# Substitutions in a minibinder against a polymerase nucleotidyl transferase domain-containing protein

The target was a polymerase nucleotidyl transferase domain-containing protein from Actinomycetota.

Target sequence: MDLRPGLHLDDEALAEFAVRNGIRRLSLFGSALRDDFGPDSDVDLLVEFEPDRIPGLLQIAAMELELEHLVGRQVELRTYDDLSRQFRDDVVRSARPLHAA

Starting binder sequence: PLNIDYDNMTKEEFEAKIKELAEIADSPYHKSEAEKFLFYAAQGKISEDAYKFVLKRLARVVEEKLAEEANQ

This is the structural model for those sequences.
Amino acid sequence: MDLRPGLHLDDEALAEFAVRNGIRRLSLFGSALRDDFGPDSDVDLLVEFEPDRIPGLLQIAAMELELEHLVGRQVELRTYDDLSRQFRDDVVRSARPLHAA
Amino acid sequence: PLNIDYDNMTKEEFEAKIKELAEIADSPYHKSEAEKFLFYAAQGKISEDAYKFVLKRLARVVEEKLAEEANQ
């Protein structure tokens, strides 16, 4: 799938990654959805994990590195709970779904 | 901004800052993860890149929390 012009993600590779890592939903948010996305912008992904498979920070670091390989850009994984209370609901409302288990 | 100089810190300075920021983030998840990280760091099992990753992540969470509090 194309996340935006010039930014491609293999659907099957993403699905395999998500299943292996206990990911229920993965969605695109942030500047990748807007016109201010530039060459140095990170790709922001909203992730929901299976409740019995919550990863630690080092596991998240490994996932971000693997996703960087799949996307071709630096990736930041965020959960609903680690987003600012001021914008987390807006993020959920406007995020573009990429994967759902 | 927290003004952290990631390229000029010792491992001891990283560990102290990680502990400090986990307390400010004030979430069970971040406190527990910081404790686990520091446990493995004490055994010499943590790379320099992992120190920077964990500290940068905590710093972003704390910066967002402090900005949120300042706007209330």

All structures and binding effects described here were predicted by computation, not measured.

## Step 1. F53L/E64Y

When F53L/E64Y was made in the starting binder, predicted binding went down. Both positions lay in binder helix 3, where F53 had rested against target I60, A61 and E64, and the binder's own E64 had formed a salt bridge with target R78. The variant could not be placed reliably on the target. Removal of either the aromatic ring or the negative charge may have been responsible, and the starting sequence remained the working design.

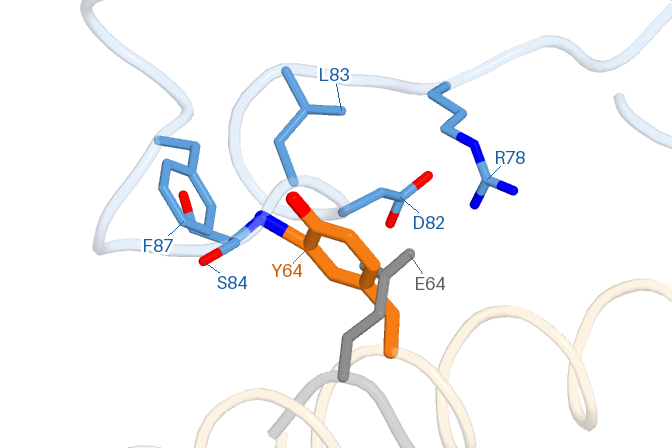
Binder substitution E64Y with target R78, D82, L83, S84 and F87, showing the old side chain in gray, the new one in orange and target residues in blue. Throughout, dashed lines are the polar contacts of just the one model drawn; a bond that most other predictions lack is treated as absent in the text.

## Step 2. E33H/I46V

The modelled grip of the E33H/I46V variant loosened greatly. In binder helix 2, E33 had lain against target loop residues G56 and L57 and hydrogen-bonded to the L57 backbone, while binder loop residue I46 had only grazed target L58. No dependable binding geometry emerged for the variant. Histidine may have been a poor substitute for the carboxylate at the target backbone, but its effect could not be separated from that of I46V. Neither was kept.

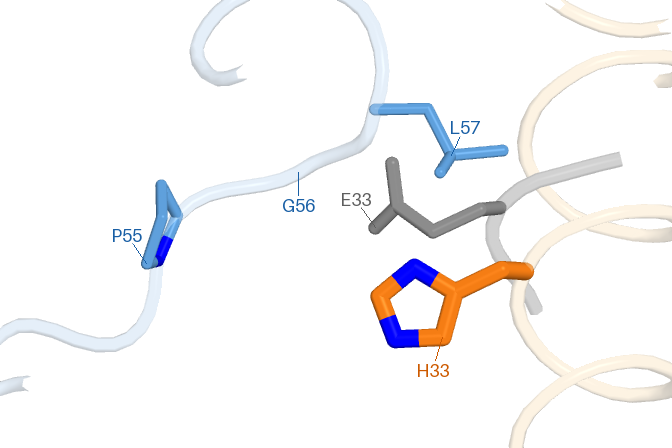
Binder substitution E33H with target P55, G56 and L57.

## Step 3. E33D

The E33D variant's predicted affinity decreased sharply, and its position on the target was uncertain. Aspartate retained the charge of glutamate on a side chain shorter by one methylene. Charge alone therefore appeared insufficient, probably because the carboxylate also had to reach the backbone of target L57. The working design retained E33.

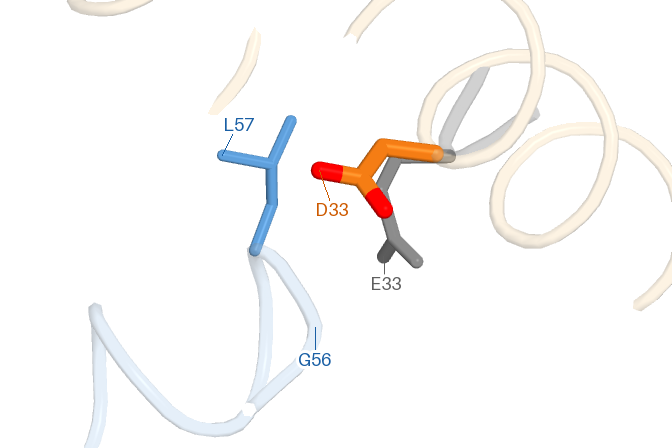
Binder substitution E33D with target G56 and L57, the variant superimposed on the earlier design's pose.

## Step 4. E33N

With E33N in the binder, computed binding fell steeply. Again, no well-defined complex was obtained. Asparagine could form hydrogen bonds but was neutral and shorter than glutamate, so the result was consistent with a need for a long acceptor beside target G56 and L57. The substitution was discarded.

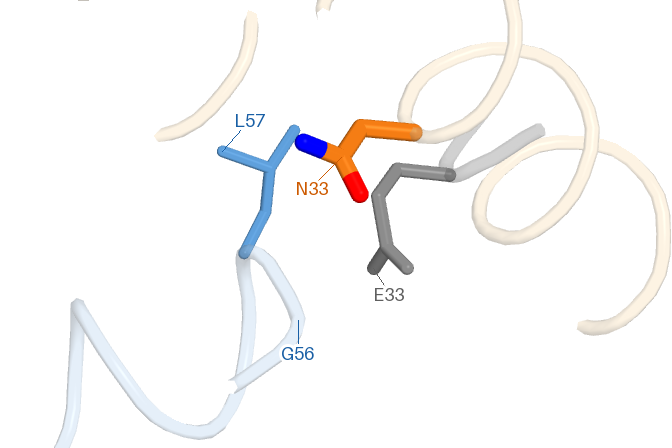
Binder substitution E33N with target G56 and L57.

## Step 5. H30Y/I46L

The predicted grip of the H30Y/I46L variant tightened. H30, in binder helix 2, had made no persistent contact, whereas Y30 packed against target L57 and hydrogen-bonded to target D82. Binder L46 only brushed target L58, as isoleucine had. Elsewhere, binder R57 lost its salt bridge to target D82 but was also relieved of its proximity to the like-charged target R78.

A ring tipped with a hydroxyl suited a site offering both a leucine and a carboxylate, making H30Y the more plausible contributor, although the substitutions were not tested separately. Both entered the working design.

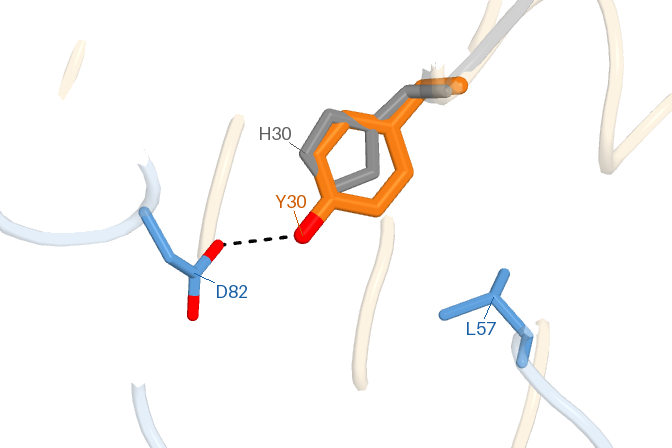
Binder substitution H30Y with target L57 and D82.

## Step 6. F53L

The F53L variant's computed affinity decreased relative to the new working design. Binder F53 had covered L57, I60, A61 and E64 on a target helix. Leucine kept only A61 from that patch and touched target L65 instead. Binder E68 also lost its salt bridge to target R85, and gains elsewhere, including a restored bridge from binder R57 to target D82, did not compensate. The branched side chain seemed less able than a flat ring to span this helical surface, and it was not adopted.

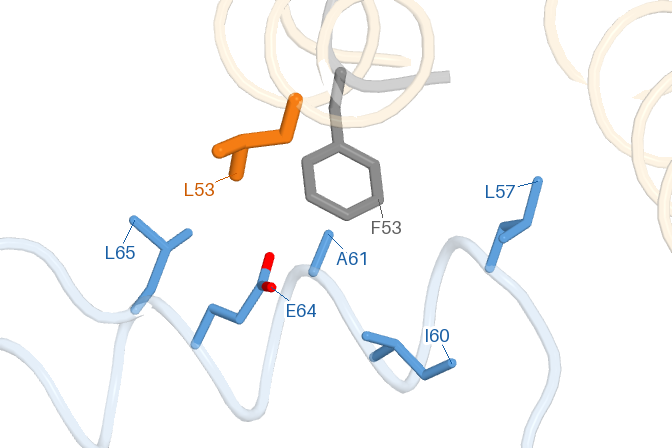
Binder substitution F53L with target L57, I60, A61, E64 and L65.

## Step 7. F53Y

When F53Y was introduced, predicted binding went up. Tyrosine stayed against target A61 and E64 and added a hydrogen bond to that glutamate, although it no longer packed against target L57 or I60. Binder R57 regained its salt bridge to target D82, along with its closeness to target R78, and binder F37 lost contact with target L58. The benefit probably came from keeping the ring while offering a hydroxyl to the acidic edge of the patch. F53Y was carried forward.

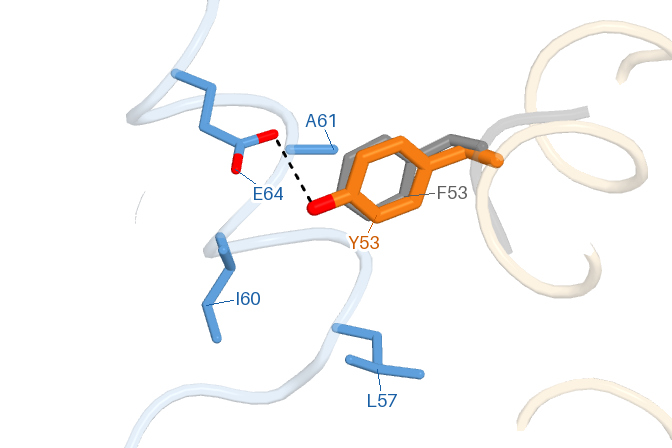
Binder substitution F53Y with target L57, I60, A61 and E64.

## Step 8. L46E

The L46E variant's modelled hold on the target tightened. This binder loop position made only glancing contact with target L58 both before and after, so its own contacts did not explain the gain. Elsewhere, binder F37 recovered its packing against target L58 and binder Y53 settled against target L57, while binder Y29 ceased to pack against that leucine. An indirect effect on the seating of the helices was possible. L46E joined H30Y and F53Y in the working design.

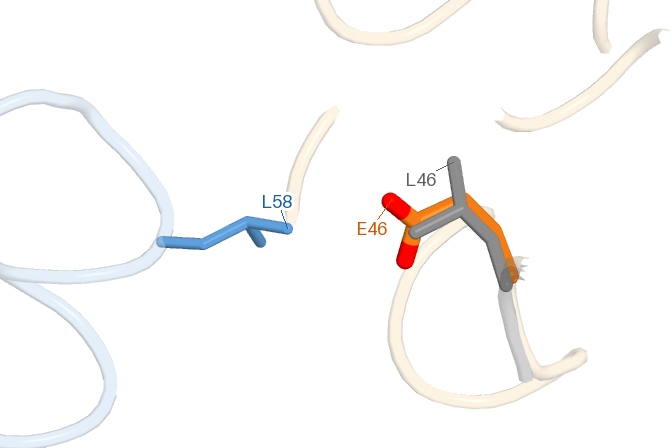
Binder substitution L46E with target L58.

## Step 9. E33S

The E33S variant's predicted affinity decreased greatly. Serine still touched target L57 but lost the hydrogen bond to its backbone and the contact with target G56. Hydrogen bonds from binder Y29 to the target L57 backbone and from binder E64 to the target S84 backbone also disappeared. Like aspartate and asparagine, serine was probably too short to anchor the target loop, and it was rejected.

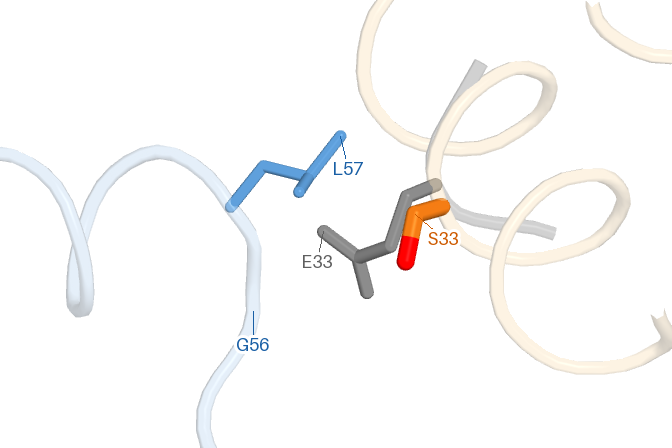
Binder substitution E33S with target G56 and L57.

## Step 10. E64N

With E64N in the binder, predicted binding stayed about the same. The glutamate had formed a salt bridge with target R78 and a hydrogen bond to the backbone of target S84. Asparagine gave up both, but remained against S84 and bonded to the backbone of target D82. Binder R57 also no longer sat close to target R78. These changes may have offset one another, suggesting that the salt bridge was replaceable. The working design kept E64.

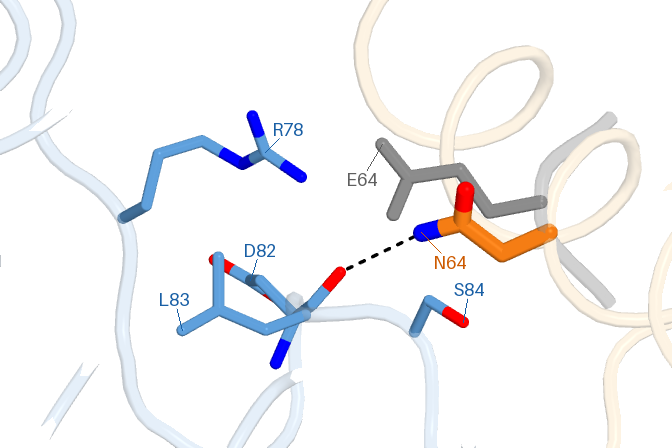
Binder substitution E64N with target R78, D82, L83 and S84.

## Step 11. Y53R

The computed grip of the Y53R variant loosened markedly. Arginine retained contact with target A61, reached target L65 and formed a salt bridge with target E68, but abandoned the tyrosine's contacts with target L57 and E64. Target L57 also lost its backbone hydrogen bond with binder Y29 and its packing with binder R57. A new ion pair farther along the helix apparently could not replace a well-seated ring, so Y53 was retained.

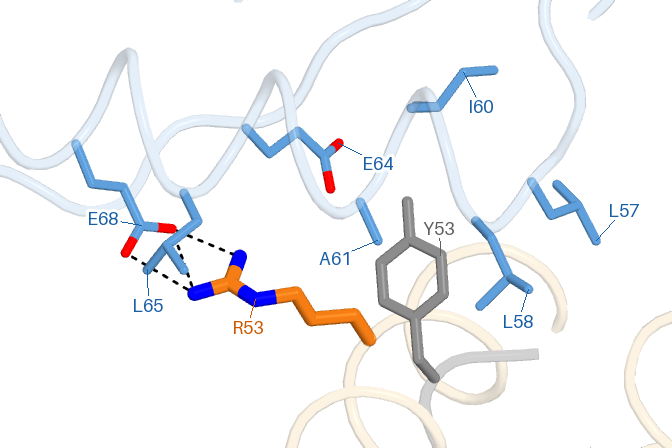
Binder substitution Y53R with target L57, L58, I60, A61, E64, L65 and E68.

## Step 12. Y53L

The Y53L variant's modelled affinity decreased steeply. Leucine lay against target L58 and A61, without the packing against target L57 and E64 or the hydrogen bond to the latter. Binder Y29 again lost its bond to the target L57 backbone. The penalty exceeded that of F53L in step 6, plausibly because a hydroxyl was now removed along with the ring, although the backgrounds also differed at binder position 46. The substitution was not kept.

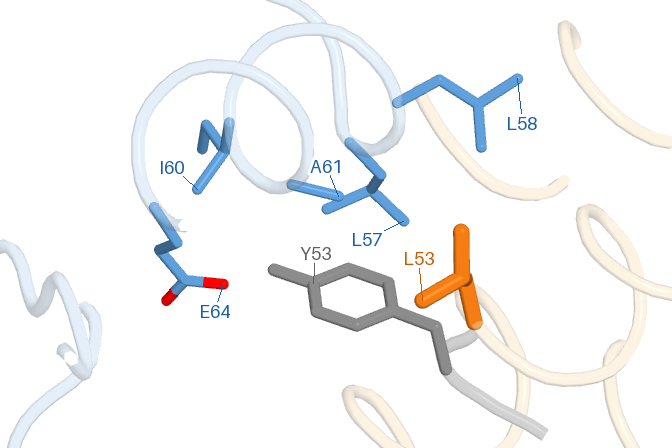
Binder substitution Y53L with target L57, L58, I60, A61 and E64.

## Step 13. Y53L/E64N

When Y53L/E64N was made, predicted binding dropped sharply. The binder shifted on the target, leaving its L53 against target L58 and L65, and its N64 against target R78 with a hydrogen bond to target E76. New packing appeared along helix 3, but binder Y29 and E33 both lost their bonds to the target L57 backbone. Given the single substitutions, Y53L was probably sufficient to explain the decline, and E64N did not rescue it. The working design was unchanged.

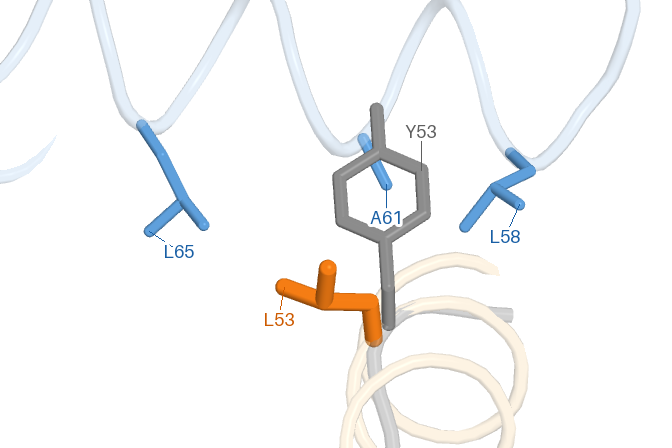
Binder substitution Y53L with target L58, A61 and L65, the old binder superimposed on the new pose.

## Step 14. E35K/E64N

The predicted grip of the E35K/E64N variant loosened greatly. Position 35, in binder helix 2, had no lasting target contact as either glutamate or lysine. The binder nevertheless moved: its N64 engaged target E76 and R78, and its Y29 and E33 lost their hydrogen bonds to the target L57 backbone.

Because E64N alone had been roughly neutral, the result implicated E35K, by itself or in combination. The charge reversal may have acted through longer-range electrostatics, but no direct contact accounted for it. Both substitutions were discarded.

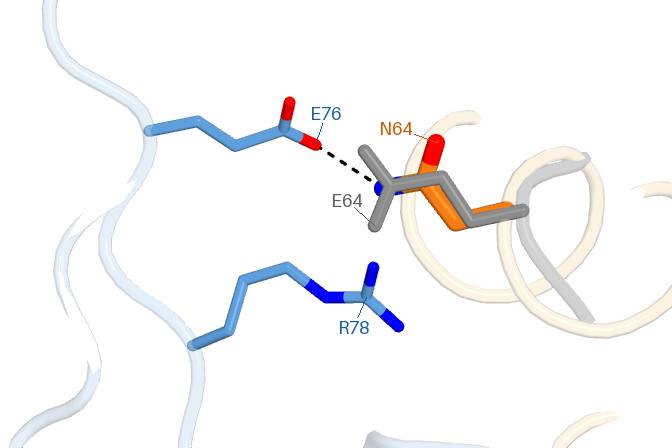
Binder substitution E64N with target E76 and R78, the old binder superimposed on the new pose.

## Step 15. E33S/D49E

The E33S/D49E variant's computed affinity decreased greatly. As in step 9, binder S33 touched target L57 without bonding to its backbone or reaching target G56, and binder Y29 and E64 lost their bonds to the backbones of target L57 and S84, respectively. Position 49, in binder helix 3, made no consistent contact with either acidic side chain. The loss was most simply attributed to E33S, with no evident compensation from D49E, and neither was adopted.

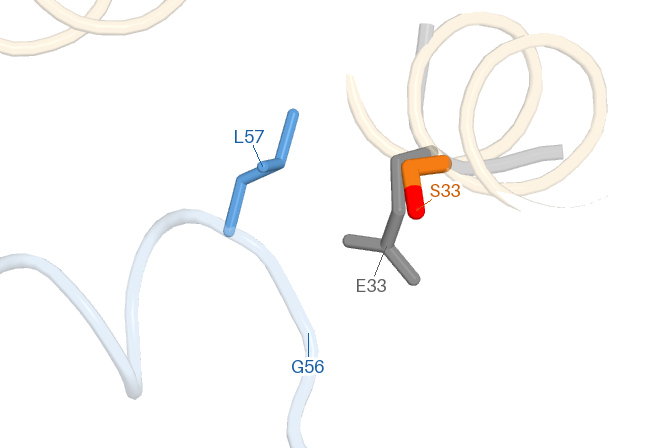
Binder substitution E33S with target G56 and L57.

## Step 16. Y30I

With Y30I in the binder, predicted binding went down steeply, and the variant had no reliable placement. Isoleucine remained hydrophobic but lacked both the ring that had lain against target L57 and a hydroxyl to bond with target D82. This supported a role for Y30 in the gain at step 5, without distinguishing ring from hydroxyl. The tyrosine was retained.

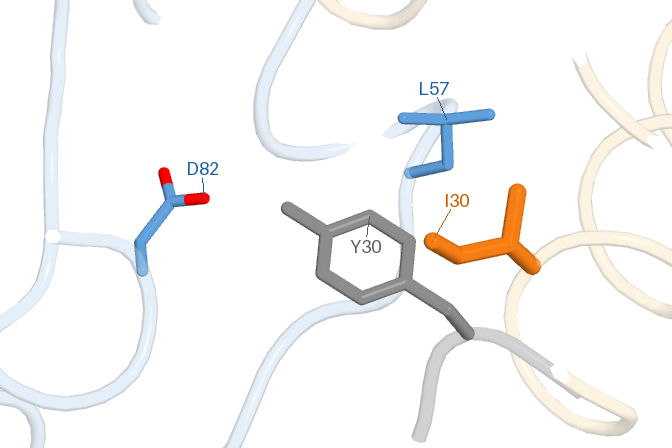
Binder substitution Y30I with target L57 and D82.

## Final design

The best design was the working design from step 8, which carried H30Y/I46E/F53Y relative to the start. It was predicted to bind far better than the starting binder, and its interface was modelled with confidence.

Final binder sequence: PLNIDYDNMTKEEFEAKIKELAEIADSPYYKSEAEKFLFYAAQGKESEDAYKYVLKRLARVVEEKLAEEANQ

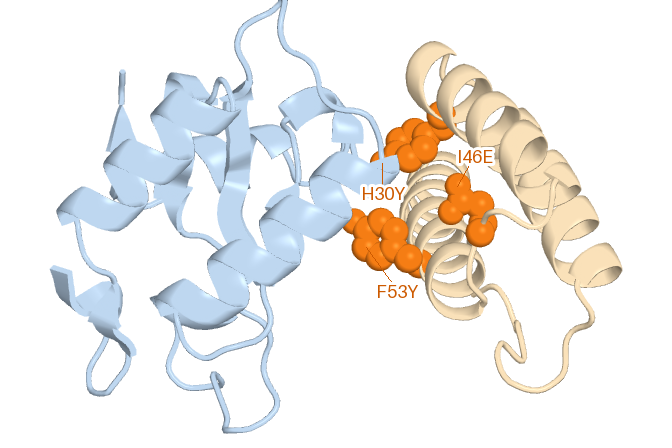
The whole final complex, with the target in pale blue, the binder in pale orange and side chains that differ from the start as orange spheres.

## What the target wants from a binder

The predictions favored a binder that surrounded target L57 and hydrogen-bonded to the backbone there. In binder helix 2, this meant glutamate at position 33, apparently for its reach, and tyrosine at position 30 to link target L57 and D82. Binder Y29 added bonds to the target P55 and L57 backbone, and binder F37 covered target L58, although neither was varied.

In binder helix 3, the predictions favored an aromatic residue at position 53, preferably tyrosine, which could both cover the target helix and bond to target E64. Binder R57 paired with target E64 and D82, binder R60 paired with target E76, and binder E68 and N71 met the target loop around Q86, but these positions were untested. Binder position 64 accepted glutamate or, as a single substitution, asparagine. Glutamate was preferred to leucine at binder loop position 46, for reasons that remained unclear.

The predictions argued against shortening binder E33, replacing the ring at position 30 with isoleucine or at position 53 with leucine or arginine, and combining E35K with E64N. New packing or a new salt bridge did not make up the predicted loss in any variant whose hydrogen bonding to the target L57 backbone was disrupted.